The target is an N-acetyltransferase domain-containing protein from Bacillales.

Target sequence: MITNQQLVINNLEEKLKVFTHAVSGELTKEEDFIIANTDIPTDTFNVVLPKSPNIKNAGKIRHGIDNFSHKKYPFSIWIDAQYLTEDWTKLMQEYDLEEAERNVMMKLENTLNVGQRISDQLIITNVKNNEELLKYIDVFMSLFEGTPEKDALESYFNKFSQVKLGSEVQMFIGCIDEMPVTTGLLIESKDSYGIYDVMTKETFRGKGIGSEMFQFLLNQTTDKQKPVVLQASDDGKNIYKRFGFMDVGEMVVFE

Starting nanobody, numbered sequentially rather than by an antibody scheme: QVQLQESGGGLVQPGGSLRLSCAASGDKVYFKVVGWYRQAPGHQRELVAVKAGRYLEYYTESVKGRFTISRDNARKMVYLQMNSLKPEDTAVYYCNAETITSGLAESYSETYWGQGTQVTVSS

Structure prediction before any mutation:
Amino acid sequence: MITNQQLVINNLEEKLKVFTHAVSGELTKEEDFIIANTDIPTDTFNVVLPKSPNIKNAGKIRHGIDNFSHKKYPFSIWIDAQYLTEDWTKLMQEYDLEEAERNVMMKLENTLNVGQRISDQLIITNVKNNEELLKYIDVFMSLFEGTPEKDALESYFNKFSQVKLGSEVQMFIGCIDEMPVTTGLLIESKDSYGIYDVMTKETFRGKGIGSEMFQFLLNQTTDKQKPVVLQASDDGKNIYKRFGFMDVGEMVVFE
Amino acid sequence: QVQLQESGGGLVQPGGSLRLSCAASGDKVYFKVVGWYRQAPGHQRELVAVKAGRYLEYYTESVKGRFTISRDNARKMVYLQMNSLKPEDTAVYYCNAETITSGLAESYSETYWGQGTQVTVSS
């Protein structure tokens, strides 16, 4: 039986594989960890994902992290709080990493009872070509305006736009009067759907647009019996409880 | 909710040094981007220095080699060490911080500003 935390972690692994492969990055996979290395200086996509409470491949994990540190490339470690053992804590200290976020892992058992979205103003489309992808990127990049990471993310998306993604990745843009205002990302893994990156431009926040996109993503699941997973900030988790999501664990991000 | 408070400004002679501090308070645990901006009378607010994470730093050309941005996440502090100060560095200096959350169901950013501290460089 796959645990609730494994549903979340395995879906995140699928996202990392897709988004690393899309830019010809290197994915290192071992029993106890995964490292996604895009060779681009952004911790948004350079991710270490522990898969076990114990480190069994210490030389390989250190080699992988040293590849980031040698180039001074940002990266992050996303770790299930249950895996915060002496092994991983010592590694965090060795690389002088600090806790940046502590987020709730959440699960919805199925999408059988999800209501249909009703809206005439927000037009949501699946990203299928570069024109639509540019609209998606526009909203994504609005989060990083004025940051040093912006140039790295532009490089990432320039490479990303050159490949076609499989059906397990569904990217959506939401527009009002043809202006892109929100995004959504739905990832299908073997045992779960995952929802990521519902982003709404700042001037359009507080108007229910993100909730409309979220409900739309739940409507896009084809296997209505398969669970949906996500991660939420502690401040935002109550939104998802209203859809029937329940807490199933905690994910800690070190940077 | 989140508040940024600058300190350490004042009057200094040309060639002198000042260290600005910015204390963060509120519910946020980590700021992905921190920075310093300044605004002289009759001018627009301009970027002075910005730091993202541990490796990425940027400085406006006029302060390179003289100013150093740093941060202490445990104490929720941001600093600007200003050396070899010139009269043209006279301005109100503002602390800036940004949270960026990505990879969660709802991903967003928020920007926070301090109220400013006056730096005056005059002979």
């Amino acid at each position: 039986m796959i645990t609730n935390q494994q549903l979340v972690i395995n879906n995140l692994e699928e996202k990392l594989k897709v988004f690393t492969h899309a830019v010809s990055g290197e994915l290192t996979k071992e029993e106890d960890f995964i490292i996604a290395n895009t060779d681009i200086p952004t911790d948004t996509f350079n991710v270490v994902l522990p898969k076990s409470p114990n480190i069994k491949n210490a030389g390989k994990i250190r080699h992988g992290i040293d590849n980031f540190s040698h180039k001074k490339y940002p990266f992050s470690i996303w770790i299930d709080a249950q895996y915060l053992t002496e092994d991983w804590t010592k590694l965090m200290q060795e690389y002088d990493l600090e806790e940046a976020e502590r987020n709730v892992m959440m699960k919805l058992e199925n999408t059988l009872n999800v209501g249909q979205r009703i809206s005439d103003q927000l037009i949501i489309t699946n990203v299928k070509n570069n024109e639509e992808l540019l609209k998606y990127i526009d909203v994504f990049m609005s989060l990083f305006e004025g940051t040093p990471e912006k140039d790295a993310l532009e490089s990432y998306f320039n490479k990303f736009s050159q490949v076609k993604l499989g059906s397990e990745v569904q990217m959506f843009i939401g527009c009002i009067d043809e202006m892109p205002v929100t995004t959504g990302l739905l990832i299908e893994s073997k045992d779960s759907y995952g929802i990521y990156d519902v982003m709404t431009k700042e001037t359009f926040r507080g108007k229910g647009i993100g909730s409309e996109m979220f409900q739309f993503l739940l409507n896009q699941t084809t296997d209505k019996q398969k669970p949906v997973v996500l991660q939420a900030s502690d401040d935002g988790k109550n939104i998802y409880k209203r859809f029937g999501f329940m807490d199933v664990g905690e994910m800690v991000v070190f940077e | 909710q989140v508040q940024l408070q600058e300190s350490g400004g004042g009057l200094v002679q040309p060639g002198g040094s000042l260290r600005l501090s910015c204390a963060a308070s509120g519910d946020k645990v980590y700021f992905k981007v921190v920075g310093w901006y300044r605004q002289a009378p009759g001018h627009q607010r301009e970027l002075v220095a910005v730091k993202a994470g541990r490796y990425l730093e940027y400085y406006t050309e006029s302060v390179k080699g003289r100013f150093t941005i740093s941060r202490d996440n445990a104490r929720k502090m941001v600093y600007l060490q200003m050396n070899s100060l010139k009269p043209e560095d006279t301005a109100v200096y503002y602390c800036n911080a940004e949270t960026i959350t990505s990879g969660l169901a709802e991903s967003y950013s928020e920007t926070y500003w301090g109220q400013g501290t006056q730096v005056t460089v005059s002979s």

Every structure and binding outcome here is a prediction, judged from modelled interfaces rather than measured.

The first mutant, I100→T/S102→W/S107→L, is predicted to destabilize the complex severely. All three edits fall in the nanobody's CDR3. In the starting design, I100 rests on target F144, S102 only grazes the nearby surface, and S107 hydrogen-bonds to target D197, pairs its backbone with V198 and lies against M199. The mutant has no reliable docked structure, so there are no new contacts to read. Tryptophan may be too large for its space, and leucine has no hydroxyl to offer D197, but neither can be singled out.

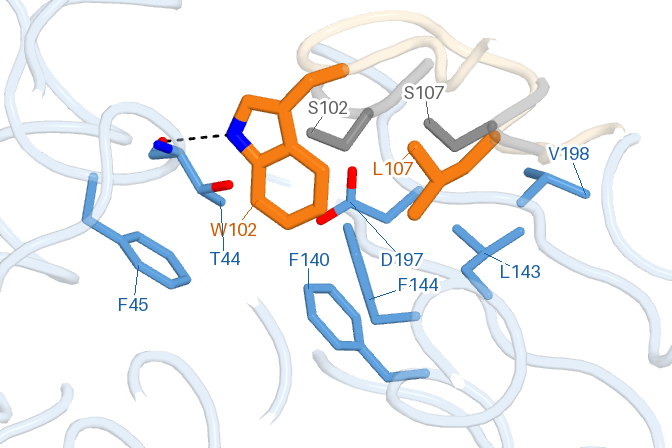
Binder edits S107→L and S102→W near target T44, F144, D197 and V198, with old side chains in gray, new ones in orange and target residues in blue. The close-ups each come from a single predicted structure, whose polar contacts are dashed; the text follows the consensus of the predictions, so the two can differ.

Y30→I/E98→D is inferior to the starting design by the score. In CDR1, isoleucine keeps the tyrosine's contact with target A100 but cannot make its hydrogen bond to target E255. In CDR3, binder E98 only brushes target L143, E145 and T147, and the shorter aspartate brushes T147 alone. Elsewhere, binder R54 settles against target D96, while binder K32 loses its salt bridge to target E149. The missing polar links are a plausible cost.

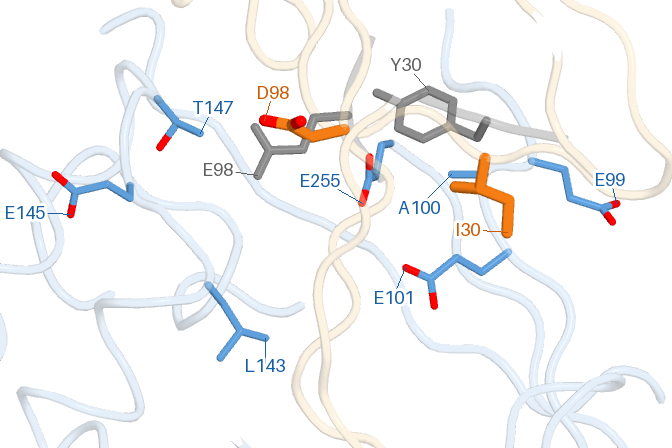
Binder edits Y30→I and E98→D, with target A100, E255, L143, E145 and T147.

With G103→F/S107→P, binding is predicted to weaken. The phenylalanine finds a good deal to touch, reaching target L12, K15, L16, V47 and W78, but the glycine's backbone hydrogen bond to D197 is gone. Proline lies against target D197 and M199, yet it has neither a hydroxyl nor a backbone NH, and the serine's bonds to D197 and V198 disappear. Binder L104 also leaves target W78, and binder E106 loses its backbone bond to target Y240. Added nonpolar contact apparently does not compensate for disturbing this loop's hydrogen bonds.

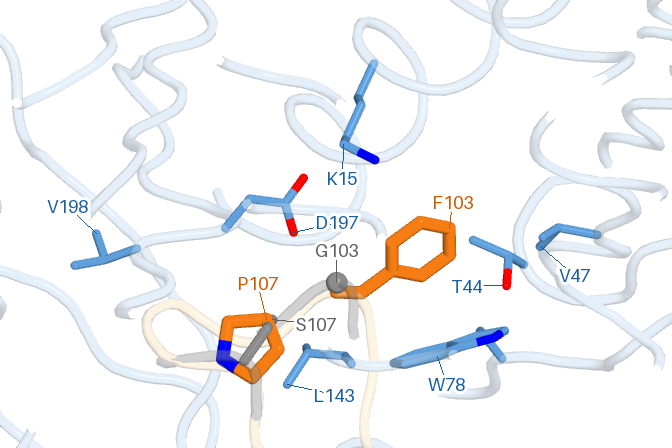
Binder edits G103→F and S107→P, with target K15, V47, W78, D197 and V198.

The CDR3 pair I100→F/E106→Y scores far below the starting design. Phenylalanine stays on target F144 and adds T147. Tyrosine keeps the backbone bond to target Y240, packs against V198, G210, F214, I239 and Y240, and hydrogen-bonds to S211. Binder R54 again gains target D96, and the salt bridge from binder K32 to target E149 again drops out. These contacts do not explain so large a fall, and a richer set of them clearly need not mean a better prediction.

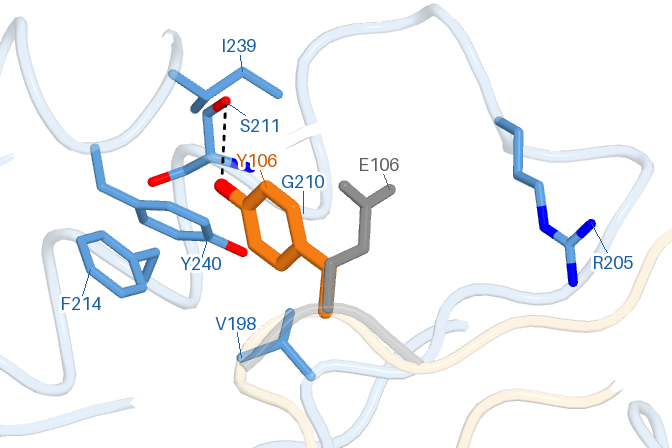
Binder edit E106→Y among target V198, G210, S211, F214, I239 and Y240.

G103→V/S109→G is predicted to weaken binding greatly, and the model cannot place the nanobody with confidence. Valine puts a branched side chain where glycine bonds through its backbone to target D197. At 109, glycine removes the serine side chain that lies against target L143. Crowding at one position and extra flexibility at the other could both contribute.

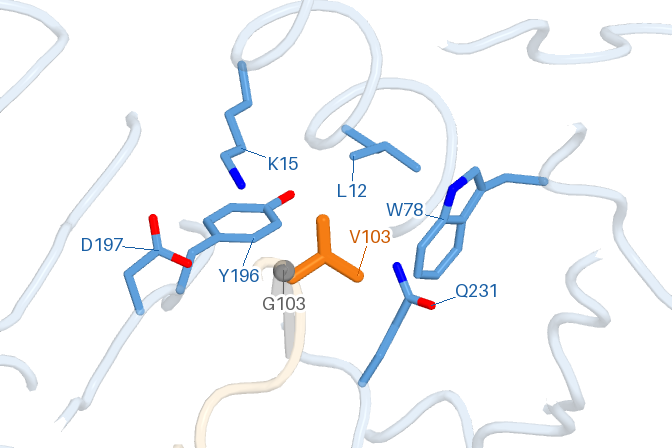
Binder edit G103→V, with target L12, K15, W78, Y196, D197 and Q231.

For R54→S/G103→Y, the prediction is a strongly destabilized complex, with no dependable binding mode. Binder R54, in CDR2, reaches the backbone of target D96 and E255, a distance serine is unlikely to span. Tyrosine is another bulky replacement for G103. I suspect this part of CDR3 needs glycine's small size or backbone freedom, although each substitution there has come with a second edit.

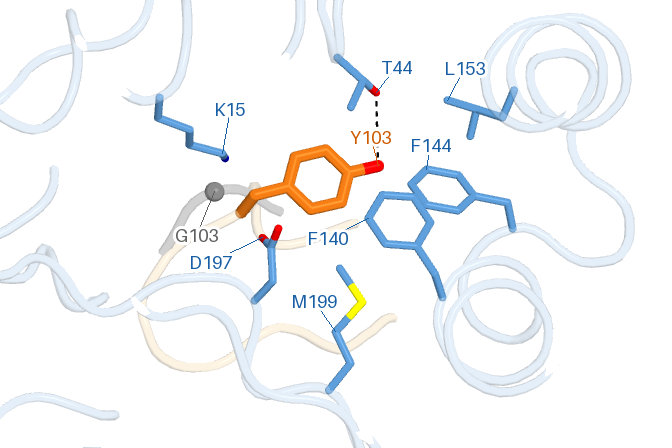
Binder edit G103→Y, with target K15, T44, F140, F144, D197 and M199.

Y55→G/E98→D/A105→Y is far inferior by the score and yields no trustworthy complex. Glycine removes the CDR2 ring that rests on target K72 and Y73, and aspartate shortens a side chain that hardly reaches the target. Binder A105 is closely held: its backbone pairs with target D197, V198 and Q231, and it packs against L230 and Y240. A tyrosine probably cannot fit there without displacing that backbone.

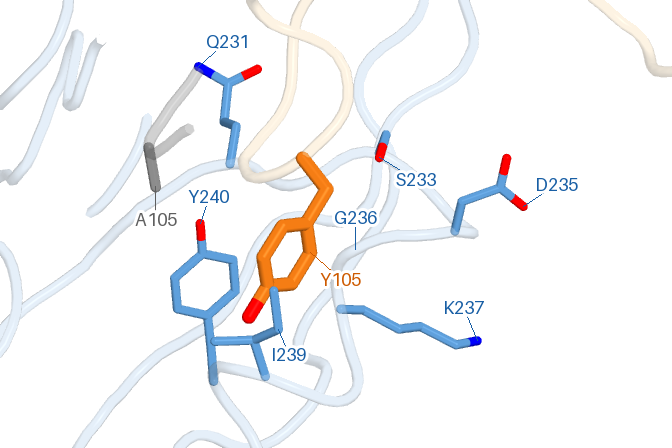
Binder edit A105→Y laid onto the earlier design's pose, with target Q231, S233, G236, I239 and Y240.

Y30→F/A52→I is predicted to destabilize the complex relative to the starting design. Phenylalanine touches target A100 and E255 but lacks the hydroxyl that bonds to the latter. In CDR2, isoleucine keeps the alanine's contact with target P148 and extends to E149. Meanwhile, binder L56 comes off P148, K32 loses its bridge to E149, and R54 gains contact with D96. The larger residue at 52 may be crowding its neighbors, though the lost hydroxyl could also matter.

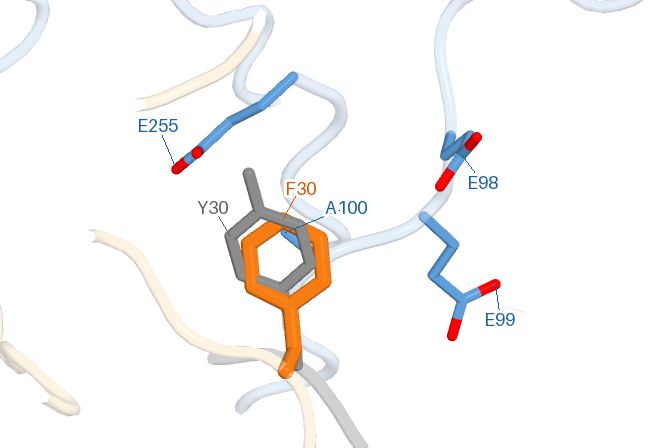
Binder edit Y30→F, with target E98, E99, A100 and E255.

R54→K/L104→I is predicted to strengthen binding. Lysine keeps the positive charge and exchanges the arginine's bonds to target D96 and E255 for one to the backbone of Y95. Isoleucine preserves the leucine's packing on target W78, N103, Q231 and S233, along with its backbone pairing with D197, and adds A232. Nearby, binder E106 gains hydrogen bonds to target S233 and Y240. The change in branching may seat CDR3 more snugly, but the two edits share the credit. Both are carried forward in what is now the best design so far.

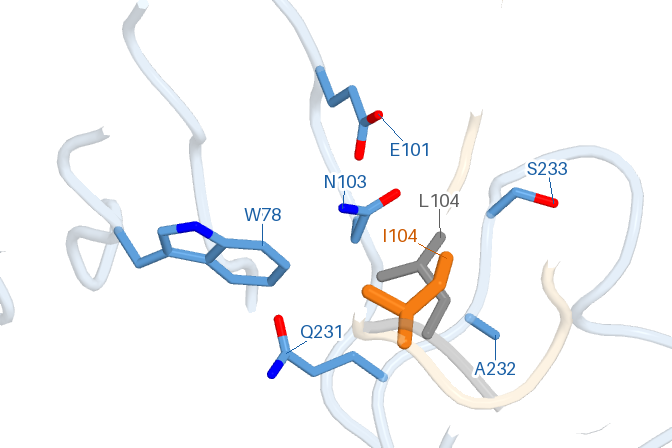
Binder edit L104→I, with target W78, E101, N103, Q231, A232 and S233.

Made on that design, E57→T/I100→A brings a large predicted loss of binding strength. Binder position 57, in CDR2, has no persistent contact with either side chain. Alanine at 100 gives up target F144 and only skims E101. Binder V33, V50 and L56 lose their contacts with target T147, P148 and P74, respectively, although K54 gains D96 and S109 bonds to the backbone of L143. A substantial side chain at 100 may help hold this whole face against the target.

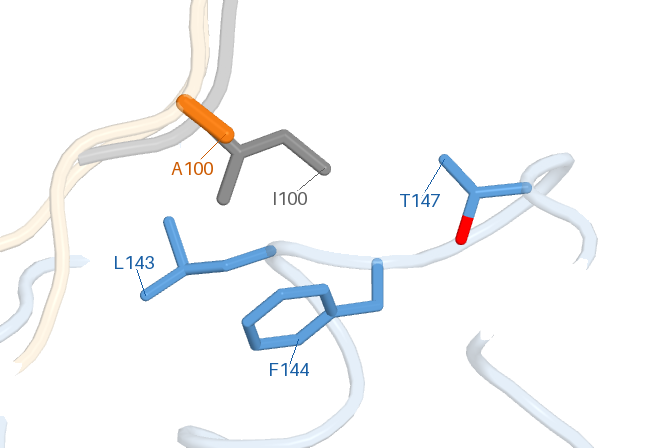
Binder edit I100→A, with target L143, F144 and T147.

The mutant I104→W/A105→F/S109→W is predicted to destabilize the complex sharply, leaving its docking unresolved. Large rings replace the closely fitted isoleucine and alanine, both of which pair with the target backbone, and a serine whose backbone bonds to target R205 in the best design so far. Overpacking is the likely reason. As with tyrosine earlier, an aromatic residue at 105 accompanies the loss of a well-defined complex.

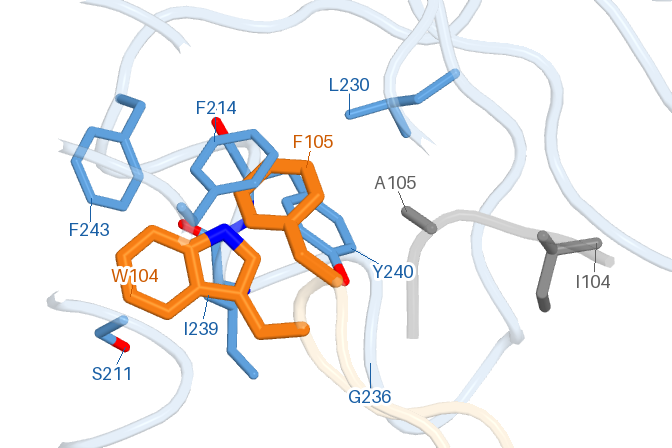
Binder edits A105→F and I104→W laid onto the earlier design's pose, with target F214, L230, I239, Y240 and F243.

L56→R/E98→F/I100→Y is superior by the score to the best design so far. Arginine retains the leucine's packing on target P74 and P148, forms salt bridges with D43 and E149, and hydrogen-bonds to the backbone of P41. A long, positively charged side chain suits this mix of prolines and acids. Phenylalanine turns a glancing contact with target T147 into real packing. Tyrosine keeps F144, adds D43 and E149, and hydrogen-bonds to D43, which the phenylalanine tried at 100 could not do with its side chain.

Around them, binder V33 and Y58 gain contact with target P148, and K32 trades target D43 for E101. Binder Y30 loses its hold on target E255, so that bond is evidently dispensable here. The contributions cannot be separated, and all three edits join the best design so far.

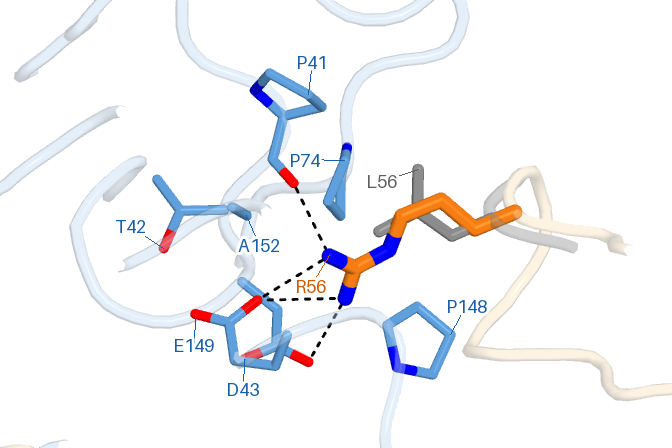
Binder edit L56→R, with target P41, D43, P74, P148 and E149.

Adding A52→I/G103→N is predicted to weaken binding. Asparagine keeps the backbone bond to target D197, bonds to K15 and the backbone of T44, and touches W78. Isoleucine stays on target P148, but binder V33 loses T147 and P148, and Y55 loses Y73. There are gains too, with binder Y30 touching E255, and K32 and K54 forming salt bridges to D43 and D96. Both mutants carrying I52 lose a neighbor's contact with P148, which suggests crowding, so the asparagine may not be responsible.

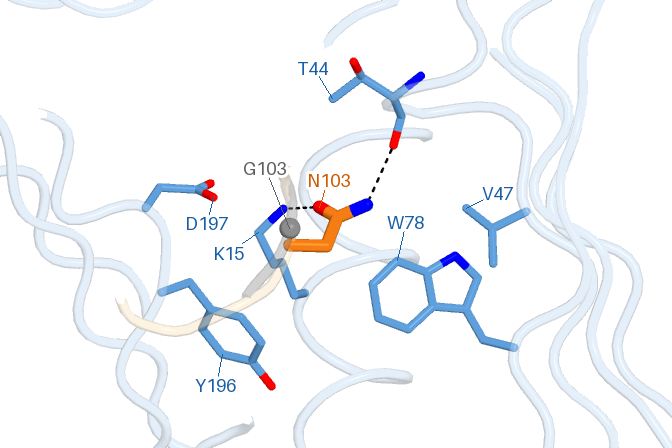
Binder edit G103→N, with target K15, T44, V47, W78 and D197.

Y55→T/I104→H scores below the best design so far. Threonine touches target K72 and bonds to its backbone but no longer reaches Y73. Histidine keeps target W78, N103 and the backbone pairing with D197, and it hydrogen-bonds to E101 and N103, while giving up Q231, A232 and S233. Binder K54 also loses its bond to target Y95. At both edited positions packing is traded for polar contacts, apparently at a net cost.

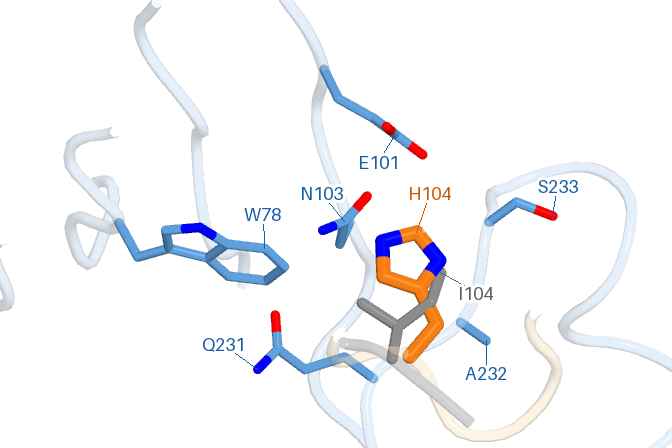
Binder edit I104→H, with target W78, E101, N103, Q231, A232 and S233.

The best design overall carries R54→K/L56→R/E98→F/I100→Y/L104→I. It is superior to the start by the score, and its interface is modelled with confidence.

Final sequence: QVQLQESGGGLVQPGGSLRLSCAASGDKVYFKVVGWYRQAPGHQRELVAVKAGKYREYYTESVKGRFTISRDNARKMVYLQMNSLKPEDTAVYYCNAFTYTSGIAESYSETYWGQGTQVTVSS

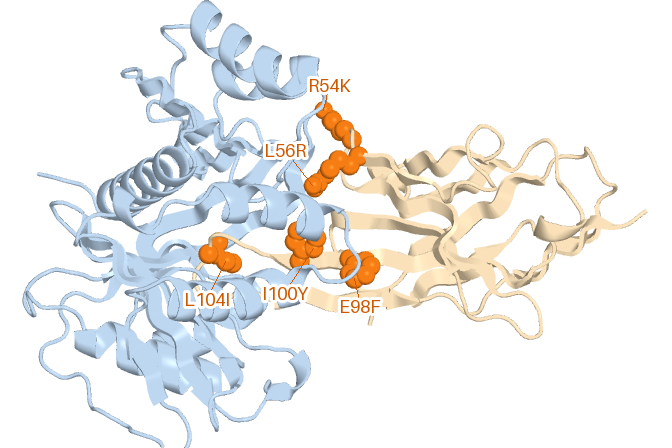
The final complex, with the target in pale blue, the binder in pale orange and the side chains that differ from the start as orange spheres.

For this target, the predictions favor a CDR3 whose residues 103 to 107 hydrogen-bond through their backbone to target D197, V198, Q231 and Y240. That stretch does best with glycine at 103, a branched aliphatic residue at 104 against target W78 and Q231 to S233, alanine at 105, glutamate at 106 toward S233 and Y240, and serine at 107. The flanking serines at 102 and 109 also stay in the best design.

Around target F144 to E149, the favored arrangement has aromatic residues at binder 98 and 100, with a tyrosine hydroxyl at 100 for D43, and a small alanine at 52 beside P148. Arginine at 56 meets the acidic D43 and E149, lysines at 32 and 54 supply further polar links, and tyrosine at 55 covers target K72 and Y73.

The predictions disfavor designs with bulky residues at 102 to 107, proline at 107, isoleucine at 52, or smaller side chains at 55 and 100. Because every mutant combines edits, these preferences are inferences, but they point toward preserving the CDR3 backbone fit and adding complementary charge and packing around it.